The surface we are looking at belongs to an AbiEi antitoxin C-terminal domain-containing protein from an unclassified Leucobacter. The patch that the binder covers is assembled from helices, a short stretch of strand and several proline-bearing loops, with arginines standing among hydrophobic side chains.

Here is the target sequence, which may be one domain of the protein: MTHSPGPPPIHLLPPAVRSAERLRGTLVPCGPGLRPVAWPEAPRVRAATLEQLCSPSLAAVLATAAWVWGARRALDRPVEVAGGRGGAAAERFDPGLRVRDLRFDAGELHQFGGLRVSTPARTVSDLLRLREDFGAPDRAACRLLLRLVPGGAAEVAASLARHPVPHRRRALERLGDV

And here is the starting design, a helical minibinder of 76 residues: SEIEKLRKRIQKQLDKVKKKLEKNGSPKSIAKYIILKLMFDKVISMYDNNTNVSVKDLEDMLIDVLVELAMLEEEL

This is the structural model for those sequences.
């Protein structure tokens, strides 16, 4: 094989085939979908399970982004996504999704196959600012995400200082407890 | 390039984790480190030898390593 295009597109398999392979144990649960057992549950594999839930114009954010990056063990429901103003009409009626009104600068989104996801740095900033119940699982997720941020906590703090954002003071206080 | 940025980051993290394991590494943690080091070296070799694997696929493989290394370090 001279080319590896990424995780296999499990959603394209016929339902009967997916069911049979799940019974055989060659497909196992991953988020809202399935992954081949031979493909470890890496960010690109997690991202692939989310592709069918939302249009390409949306990005996974907050706890969902943290899950994609491996910083949470389980995918929280509803799945949190963000899109442009006026977009995502069908997604806004899906009770399995929560559409957030968030805007992104260049470099704040990462592309895994067909899914956009907030970068580790932006995900930490958003969790610190916007997570209502910020407890031990959120602190653990932020610790792992910060290991993926060049410059770590200092970079996130600097980013918060550069932009007038809602809940900046709360975010800085929470960052200190991570 | 993104590959070169990731290479430097992963080399730094590999060195950091190796130091921690030299002091108090369990056999399981040491085995994980060795596997991640081998995966990293293989991906870099594929990049350096201009294989038919796309640059994006190589970046994603390096991100796999970086995330697993972060998880290993959290366990230590």
């Amino acid at each position: 094989m001279t080319h590896s295009p990424g995780p296999p597109p499990i959603h394209l398999l016929p339902p009967a085939v997916r069911s049979a392979e799940r019974l055989r144990g060659t497909l196992v649960p991953c988020g809202p979908g399935l992954r081949p057992v031979a493909w470890p549950e890496a960010p690109r594999v997690r991202a692939a399970t989310l592709e069918q839930l939302c249009s390409p114009s949306l990005a996974a954010v907050l706890a969902t982004a943290a899950w994609v990056w491996g910083a949470r063990r389980a995918l929280d429901r509803p799945v949190e996504v963000a899109g442009g103003r006026g977009g995502a009409a069908a997604e806004r009626f899906d009770p399995g999704l929560r559409v957030r009104d968030l805007r992104f600068d260049a470099g704040e989104l990462h592309q895994f196959g067909g899914l956009r996801v907030s970068t580790p740095a932006r995900t930490v900033s958003d969790l610190l600012r916007l997570r209502e119940d910020f407890g031990a699982p959120d602190r653990a997720a932020c610790r792992l995400l910060l290991r993926l941020v060049p410059g770590g906590a200092a970079e996130v703090a600097a980013s918060l200082a550069r932009h007038p954002v809602p809940h900046r003071r709360r975010a800085l206080e929470r960052l200190g407890d991570v | 390039s993104e590959i070169e940025k990731l290479r430097k980051r992963i080399q730094k993290q590999l060195d950091k984790v190796k130091k921690k394991l030299e002091k108090n590494g369990s056999p399981k943690s040491i085995a994980k480190y060795i596997i991640l080091k081998l995966m990293f070296d293989k991906v870099i070799s594929m990049y350096d030898n201009n294989t038919n694997v796309s640059v994006k696929d190589l970046e994603d493989m390096l991100i796999d390593v970086l995330v697993e290394l972060a998880m290993l370090e959290e366990e230590l």

Every structure and binding effect we discuss is predicted by computation, not measured. Each variant makes one replacement in the running best, the leading design so far, and is compared with it.

## Position 54: serine to arginine

We begin with Ser54Arg, and its predicted effect on affinity is strongly detrimental. The binder's Ser54 sits in a loop and has no lasting contact with the target. Arginine there only grazes the target's Pro5. Farther away, binder Glu74 gains a contact with target Leu144, while binder Met71 loses one with target Gly70. These small shifts do not explain so large a penalty. The starting design remains the running best.

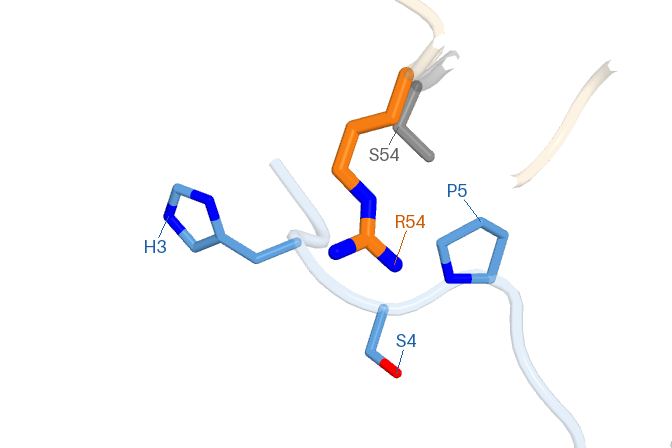
Ser54Arg near the target's His3, Ser4 and Pro5, with the old side chain in gray, the new one in orange and target residues in blue. Dashes in these pictures mark polar contacts in a single prediction; the discussion ignores those that don't recur across predictions.

## Position 71: methionine to glutamine

Met71Gln seems, in the prediction, to help binding. On the binder's third helix, methionine simply rests against the target's Gly70. Glutamine hydrogen-bonds to that glycine's backbone and also touches target Leu144. Binder Val67 and Ala70 pick up contacts with target Trp69 and Leu144, respectively. Glycine leaves its backbone accessible, so an amide plausibly makes better use of this spot than methionine can. We carry Gln71 forward.

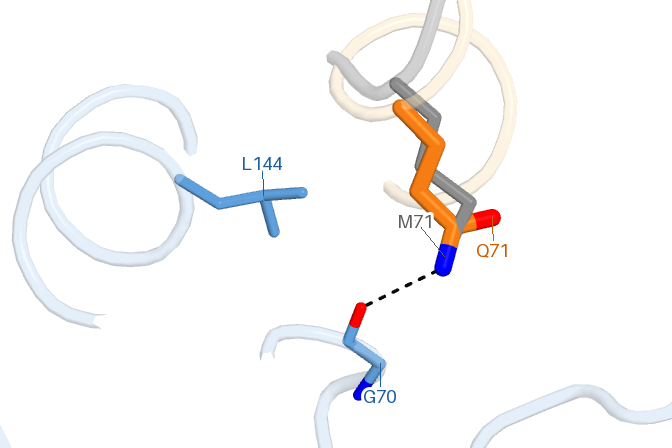
Met71Gln beside the target's Gly70 and Leu144.

## Position 53: valine to tryptophan

Incorporating Val53Trp is expected to reduce affinity. The binder's Val53, a loop residue, lies against the target's Pro5. Tryptophan keeps that contact and reaches target His3 as well, but binder Lys56 loses its hydrogen bond to target His110. The bulky ring may gain its extra reach at the cost of unsettling the start of the third helix. Valine stays.

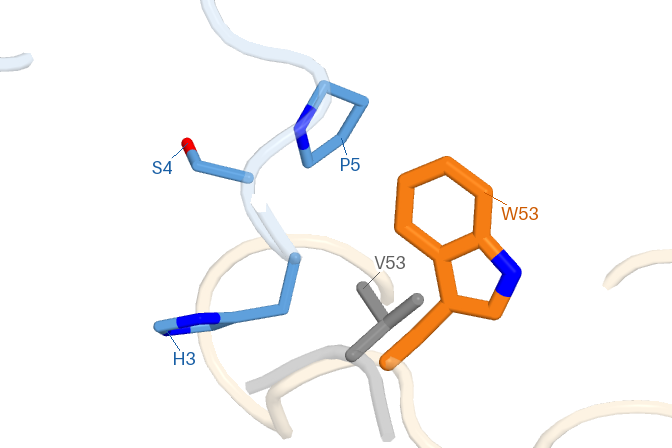
Val53Trp with the target's His3, Ser4 and Pro5.

## Position 74: glutamate to leucine

Introducing Glu74Leu leaves the binder's predicted affinity about where it was. Near the end of the third helix, glutamate forms salt bridges with the target's Arg143 and Arg147. Leucine instead nestles against both arginines and Leu144, while binder Ala70 loses touch with that leucine. Arginine has a hydrocarbon stem as well as a charged tip, so we may be trading one kind of contact for another of similar worth. We keep Glu74.

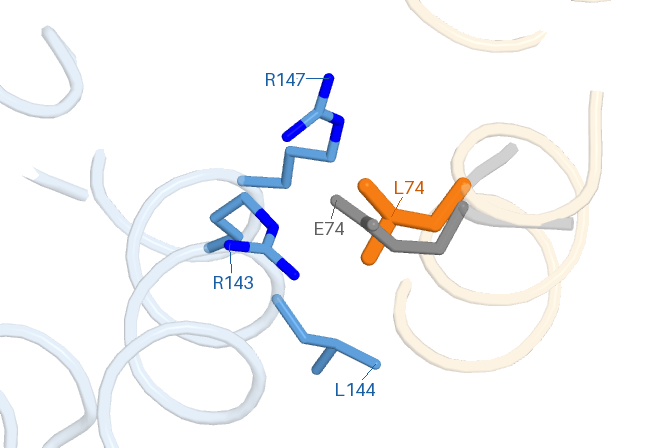
Glu74Leu among the target's Arg143, Leu144 and Arg147.

## Position 70: alanine to isoleucine

If Ala70Ile is tested, the prediction is that it comes out ahead of the running best. Alanine, on the third helix, touches the target's Leu144 and Arg147; isoleucine touches Arg147 and Leu148. A larger hydrophobic group probably fills the space along this target helix better.

The rest of the interface adjusts too. Binder Gln13 gains a hydrogen bond to target Arg147, and binder Lys20 is no longer close to that like charge. Binder Lys56 and Asp60 settle against target Gln111 and Arg44, respectively, while binder Val67 lets go of Trp69 and Gln71 of Leu144. The benefit may therefore be partly indirect. Ile70 joins Gln71 in the running best.

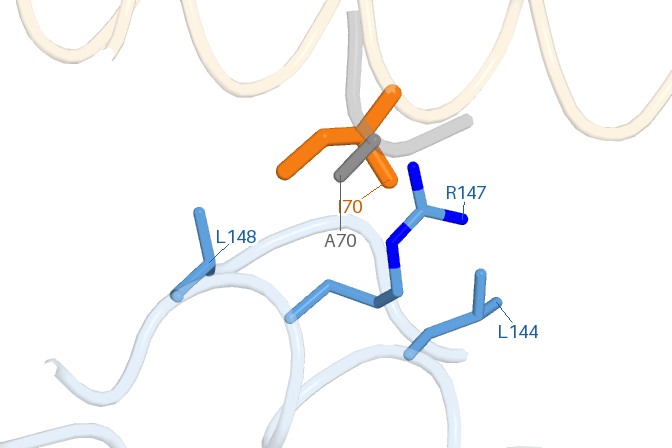
Ala70Ile facing the target's Leu144, Arg147 and Leu148.

## Position 66: leucine to valine

Checked in silico, Leu66Val looks like a downgrade. One turn earlier on the same helix, the binder's leucine leans on the target's Leu148, which the shorter valine hardly reaches. Binder Arg9 also loses its hydrogen bond to the Leu148 backbone. Reach appears to matter here, and valine's lower preference for helices could add to the cost. Leu66 stays.

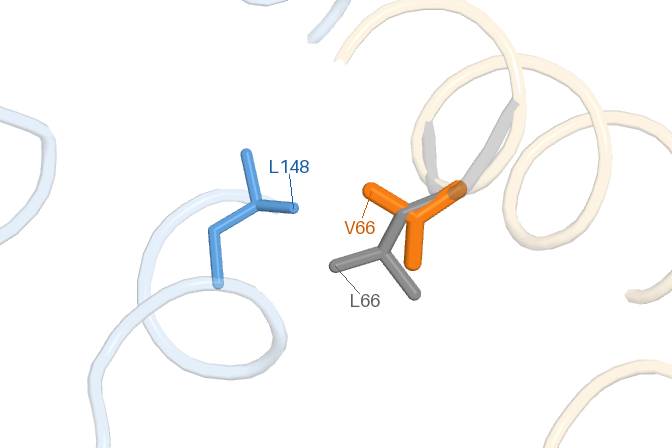
Leu66Val opposite the target's Leu148.

## Position 64: aspartate to threonine

For Asp64Thr, the computed effect on affinity is severely detrimental. In the middle of the third helix, the binder's aspartate fits against the target's Ala42 and Arg44, making a salt bridge to the arginine's side chain and a hydrogen bond to its backbone. With threonine, the binder cannot be reliably placed on the target, so we have no new contacts to read. A neutral, branched side chain presumably cannot reproduce that double grip. We retain Asp64.

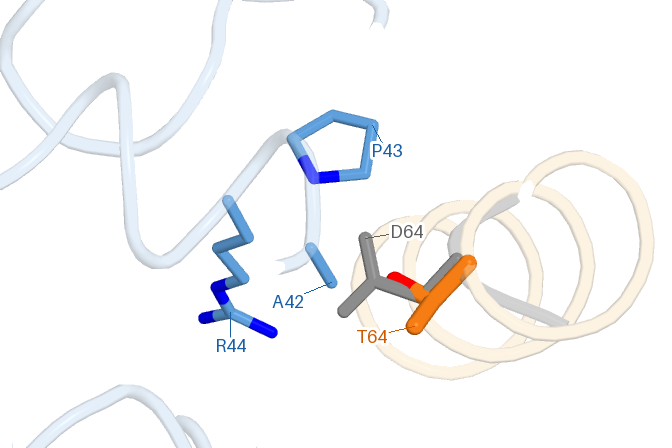
Asp64Thr next to the target's Ala42, Pro43 and Arg44.

## Position 67: valine to tryptophan

Val67Trp seems to hurt modelled binding badly. The binder's valine, also on the third helix, sits between the target's Pro43 and Leu148. With tryptophan, no trustworthy arrangement of the complex emerges. The likely reason is crowding: a space that suits valine may have no room for a double ring, however hydrophobic it is. Valine remains.

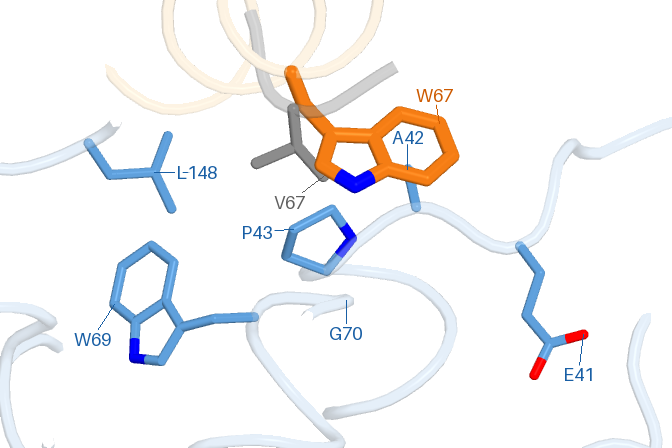
Val67Trp with nearby target residues, including Pro43, Trp69, Gly70 and Leu148.

## Position 64: aspartate to glutamate

Incorporating Asp64Glu is predicted to reduce affinity sharply. Glutamate keeps the salt bridge to the target's Arg44 and the contact with Ala42, but gives up aspartate's close fit against the arginine and its backbone hydrogen bond. Binder Met61 gains a contact with target Pro5, yet binder Gln13, Asp60 and Glu68 lose theirs with Arg147, Arg44 and Ala42, respectively.

Put this beside the threonine variant, and the inference is that charge alone is not enough. The site seems to need a carboxylate at just the length aspartate provides, and Asp64 stays.

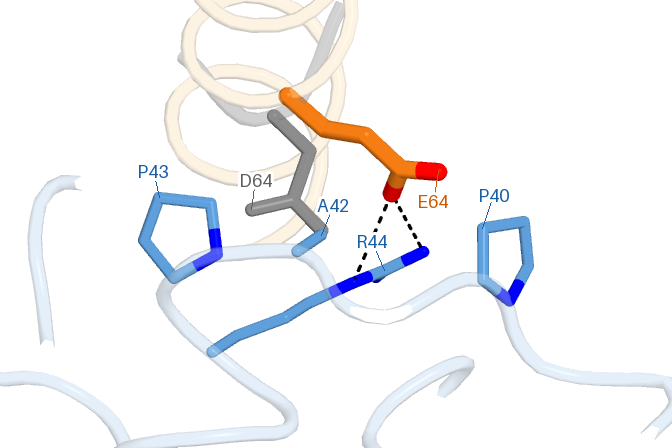
Asp64Glu alongside the target's Pro40, Ala42, Pro43 and Arg44.

## Position 68: glutamate to methionine

Introducing Glu68Met raises the binder's predicted affinity for the target. Both side chains extend from the third helix to the target's Pro40 and Ala42, so the partners are unchanged. Neither partner has a side chain that can complement a negative charge, and flexible, nonpolar methionine is probably the better match. Meanwhile, target Leu144 exchanges its contact with binder Glu74 for one with Ile70. We carry Met68 forward, along with Ile70 and Gln71.

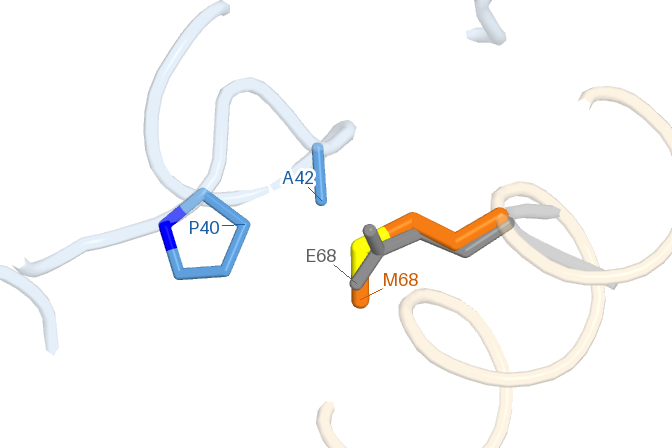
Glu68Met over the target's Pro40 and Ala42.

## Position 70: isoleucine to valine

Put to the test, Ile70Val is expected to come out about level with the running best. The binder's isoleucine now spans the target's Leu144, Arg147 and Leu148. Valine keeps the first two and misses Leu148, and binder Val53 slips away from target Pro5. Since isoleucine improves on alanine and valine roughly matches it, a modest branched hydrophobic group appears sufficient. We stay with Ile70.

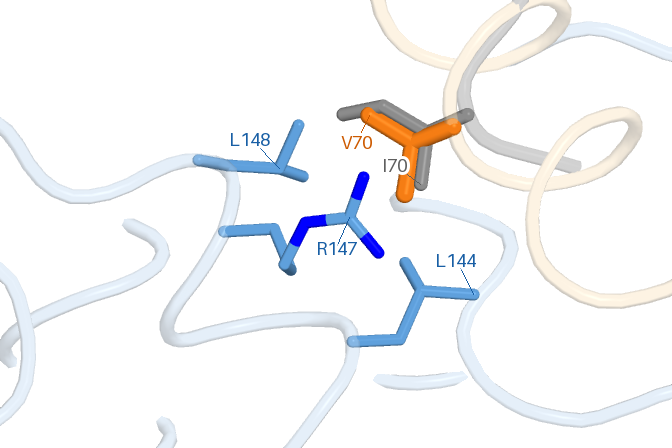
Ile70Val against the target's Leu144, Arg147 and Leu148.

## Position 73: glutamate to aspartate

In silico, Glu73Asp looks like a wash. Either acid, near the end of the binder's third helix, forms a salt bridge with the target's Arg147. Compare position 64, where length seems critical. Here the partner is the tip of a flexible side chain, which can presumably move to meet the shorter acid. Glu73 stays.

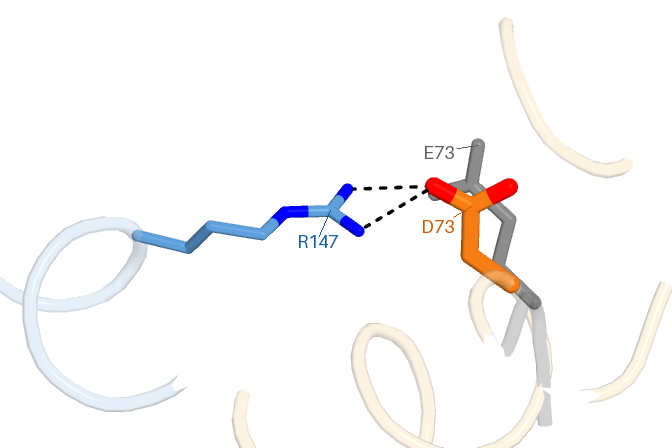
Glu73Asp and the target's Arg147.

## Position 60: aspartate to asparagine

From Asp60Asn, essentially no effect on affinity is expected. Early in the third helix, the binder's aspartate lies against the target's Arg44 and Phe112 and hydrogen-bonds to His110. Asparagine preserves all of this and adds a hydrogen bond to the backbone of target Gln111, while binder Lys56 loses its bonds to His110 and that same backbone. The negative charge seems dispensable when shape and hydrogen bonding are maintained. We keep Asp60.

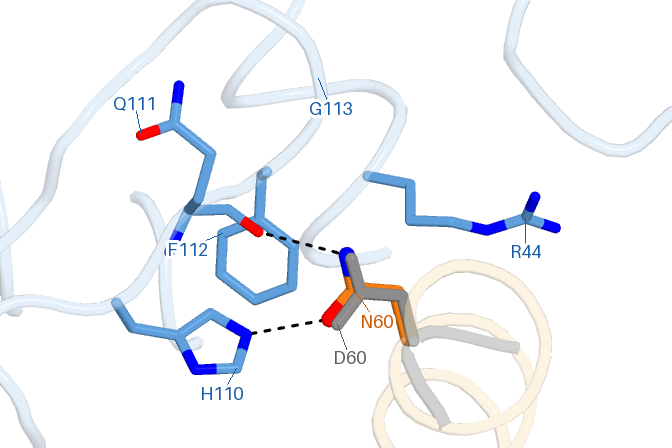
Asp60Asn with the target's Arg44, His110, Gln111, Phe112 and Gly113.

## Position 60: aspartate to arginine

Asp60Arg seems, by the computation, to do binding great harm. Where the binder's aspartate fits among the target's Arg44, His110 and Phe112, arginine yields no dependable model of the complex. Losing the negative charge is unlikely to be the whole story, given asparagine. More probably, a long, positive side chain crowds the site and is repelled by Arg44. The running best is unchanged.

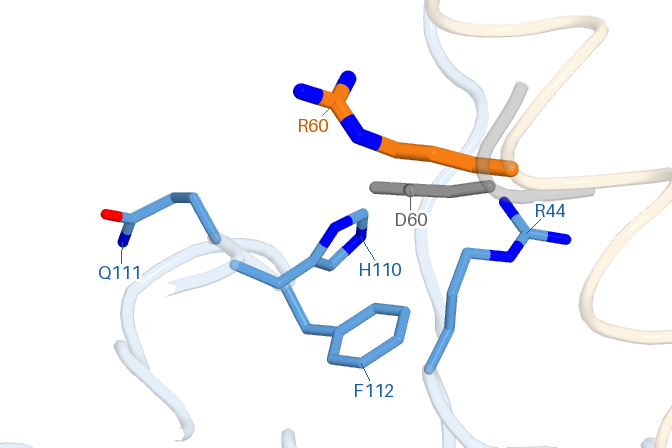
Asp60Arg near the target's Arg44, His110, Gln111 and Phe112.

## Position 43: valine to threonine

Incorporating Val43Thr should not appreciably alter predicted affinity. This position is on the binder's second helix, and neither side chain makes a persistent contact with the target. The two are similar in shape, so exchanging a methyl for a hydroxyl probably leaves the interface undisturbed. Valine stays.

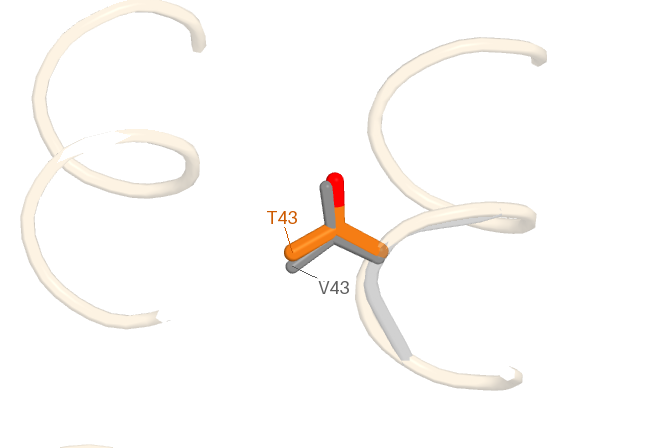
Val43Thr, with no target residue near enough to be drawn.

## Position 53: valine to isoleucine

Introducing Val53Ile keeps the binder's computed affinity much the same. Isoleucine meets the target's Pro5 just as valine does. Recalling tryptophan, we can infer that this loop position accepts a little extra bulk but not a large ring. We hold on to Val53.

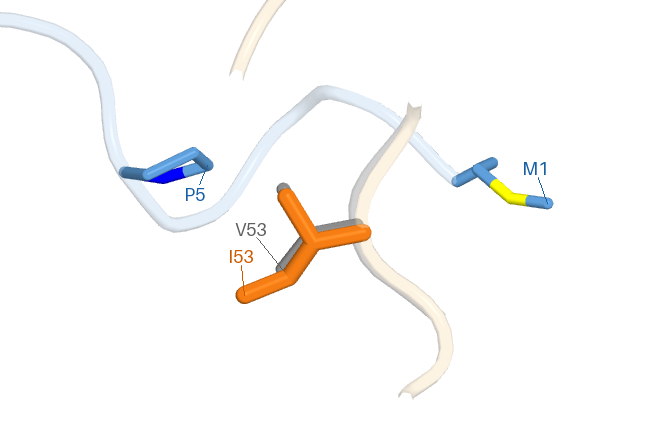
Val53Ile beside the target's Met1 and Pro5.

## Position 60: aspartate to isoleucine

If Asp60Ile is tested, it is predicted to fall far behind the running best. Isoleucine still touches the target's Arg44 and Phe112, but cannot make aspartate's hydrogen bond to His110. Binder Lys56 also loses its hold on His110 and Gln111. New contacts, binder Met61 with target Pro5 and binder Glu74 with target Leu144, do not appear to compensate. Asparagine also costs Lys56 its hydrogen bonds, but supplies bonds of its own. Together, the variants at this position suggest a need for a compact, polar side chain. Asp60 stays.

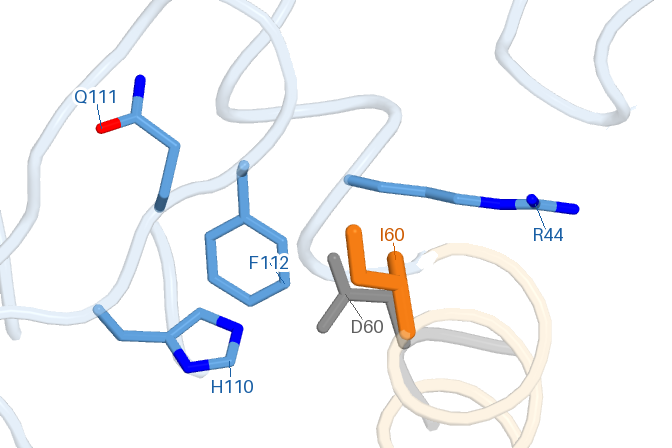
Asp60Ile among the target's Arg44, His110, Gln111 and Phe112.

## What this target wants

The overall best design carries Glu68Met + Ala70Ile + Met71Gln. It is predicted to bind far better than the starting design, and its interface is modelled with confidence.

Here is its sequence: SEIEKLRKRIQKQLDKVKKKLEKNGSPKSIAKYIILKLMFDKVISMYDNNTNVSVKDLEDMLIDVLVMLIQLEEEL

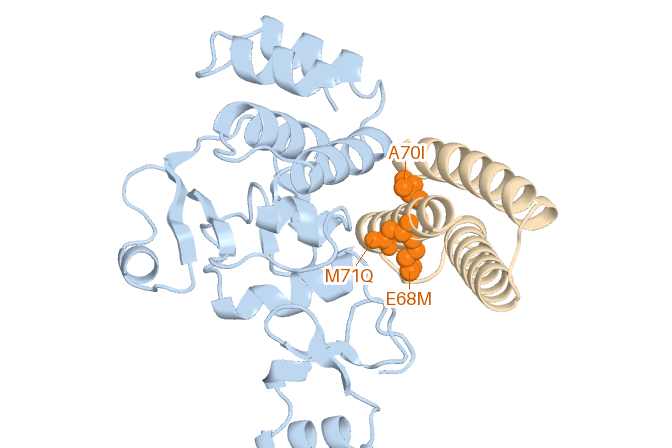
The whole final complex, with the target in pale blue, the binder in pale orange and the side chains that differ from the start as orange spheres.

The predictions favor an interface carried by the binder's third helix, with support from Arg9 and Gln13 on the first. At its polar end, they favor aspartate at binder position 64, holding both the side chain and backbone of target Arg44, and aspartate or asparagine at 60, bonding to target His110.

Farther along, they favor hydrophobic side chains of the proper size: leucine at 66 against target Leu148, valine at 67 between Pro43 and Leu148, methionine at 68 over Pro40 and Ala42, and isoleucine or valine at 70 by Leu144 and Arg147. Glutamine at 71 suits the backbone of target Gly70. The end of the helix is more forgiving, accepting either acid at 73 and glutamate or leucine at 74.

The predictions argue against tryptophan at binder positions 53 and 67, arginine at 54 and 60, isoleucine at 60, and shortening Leu66 to valine. And they argue for leaving Asp64 alone, since even glutamate, with the same charge, is expected to cost a great deal of affinity.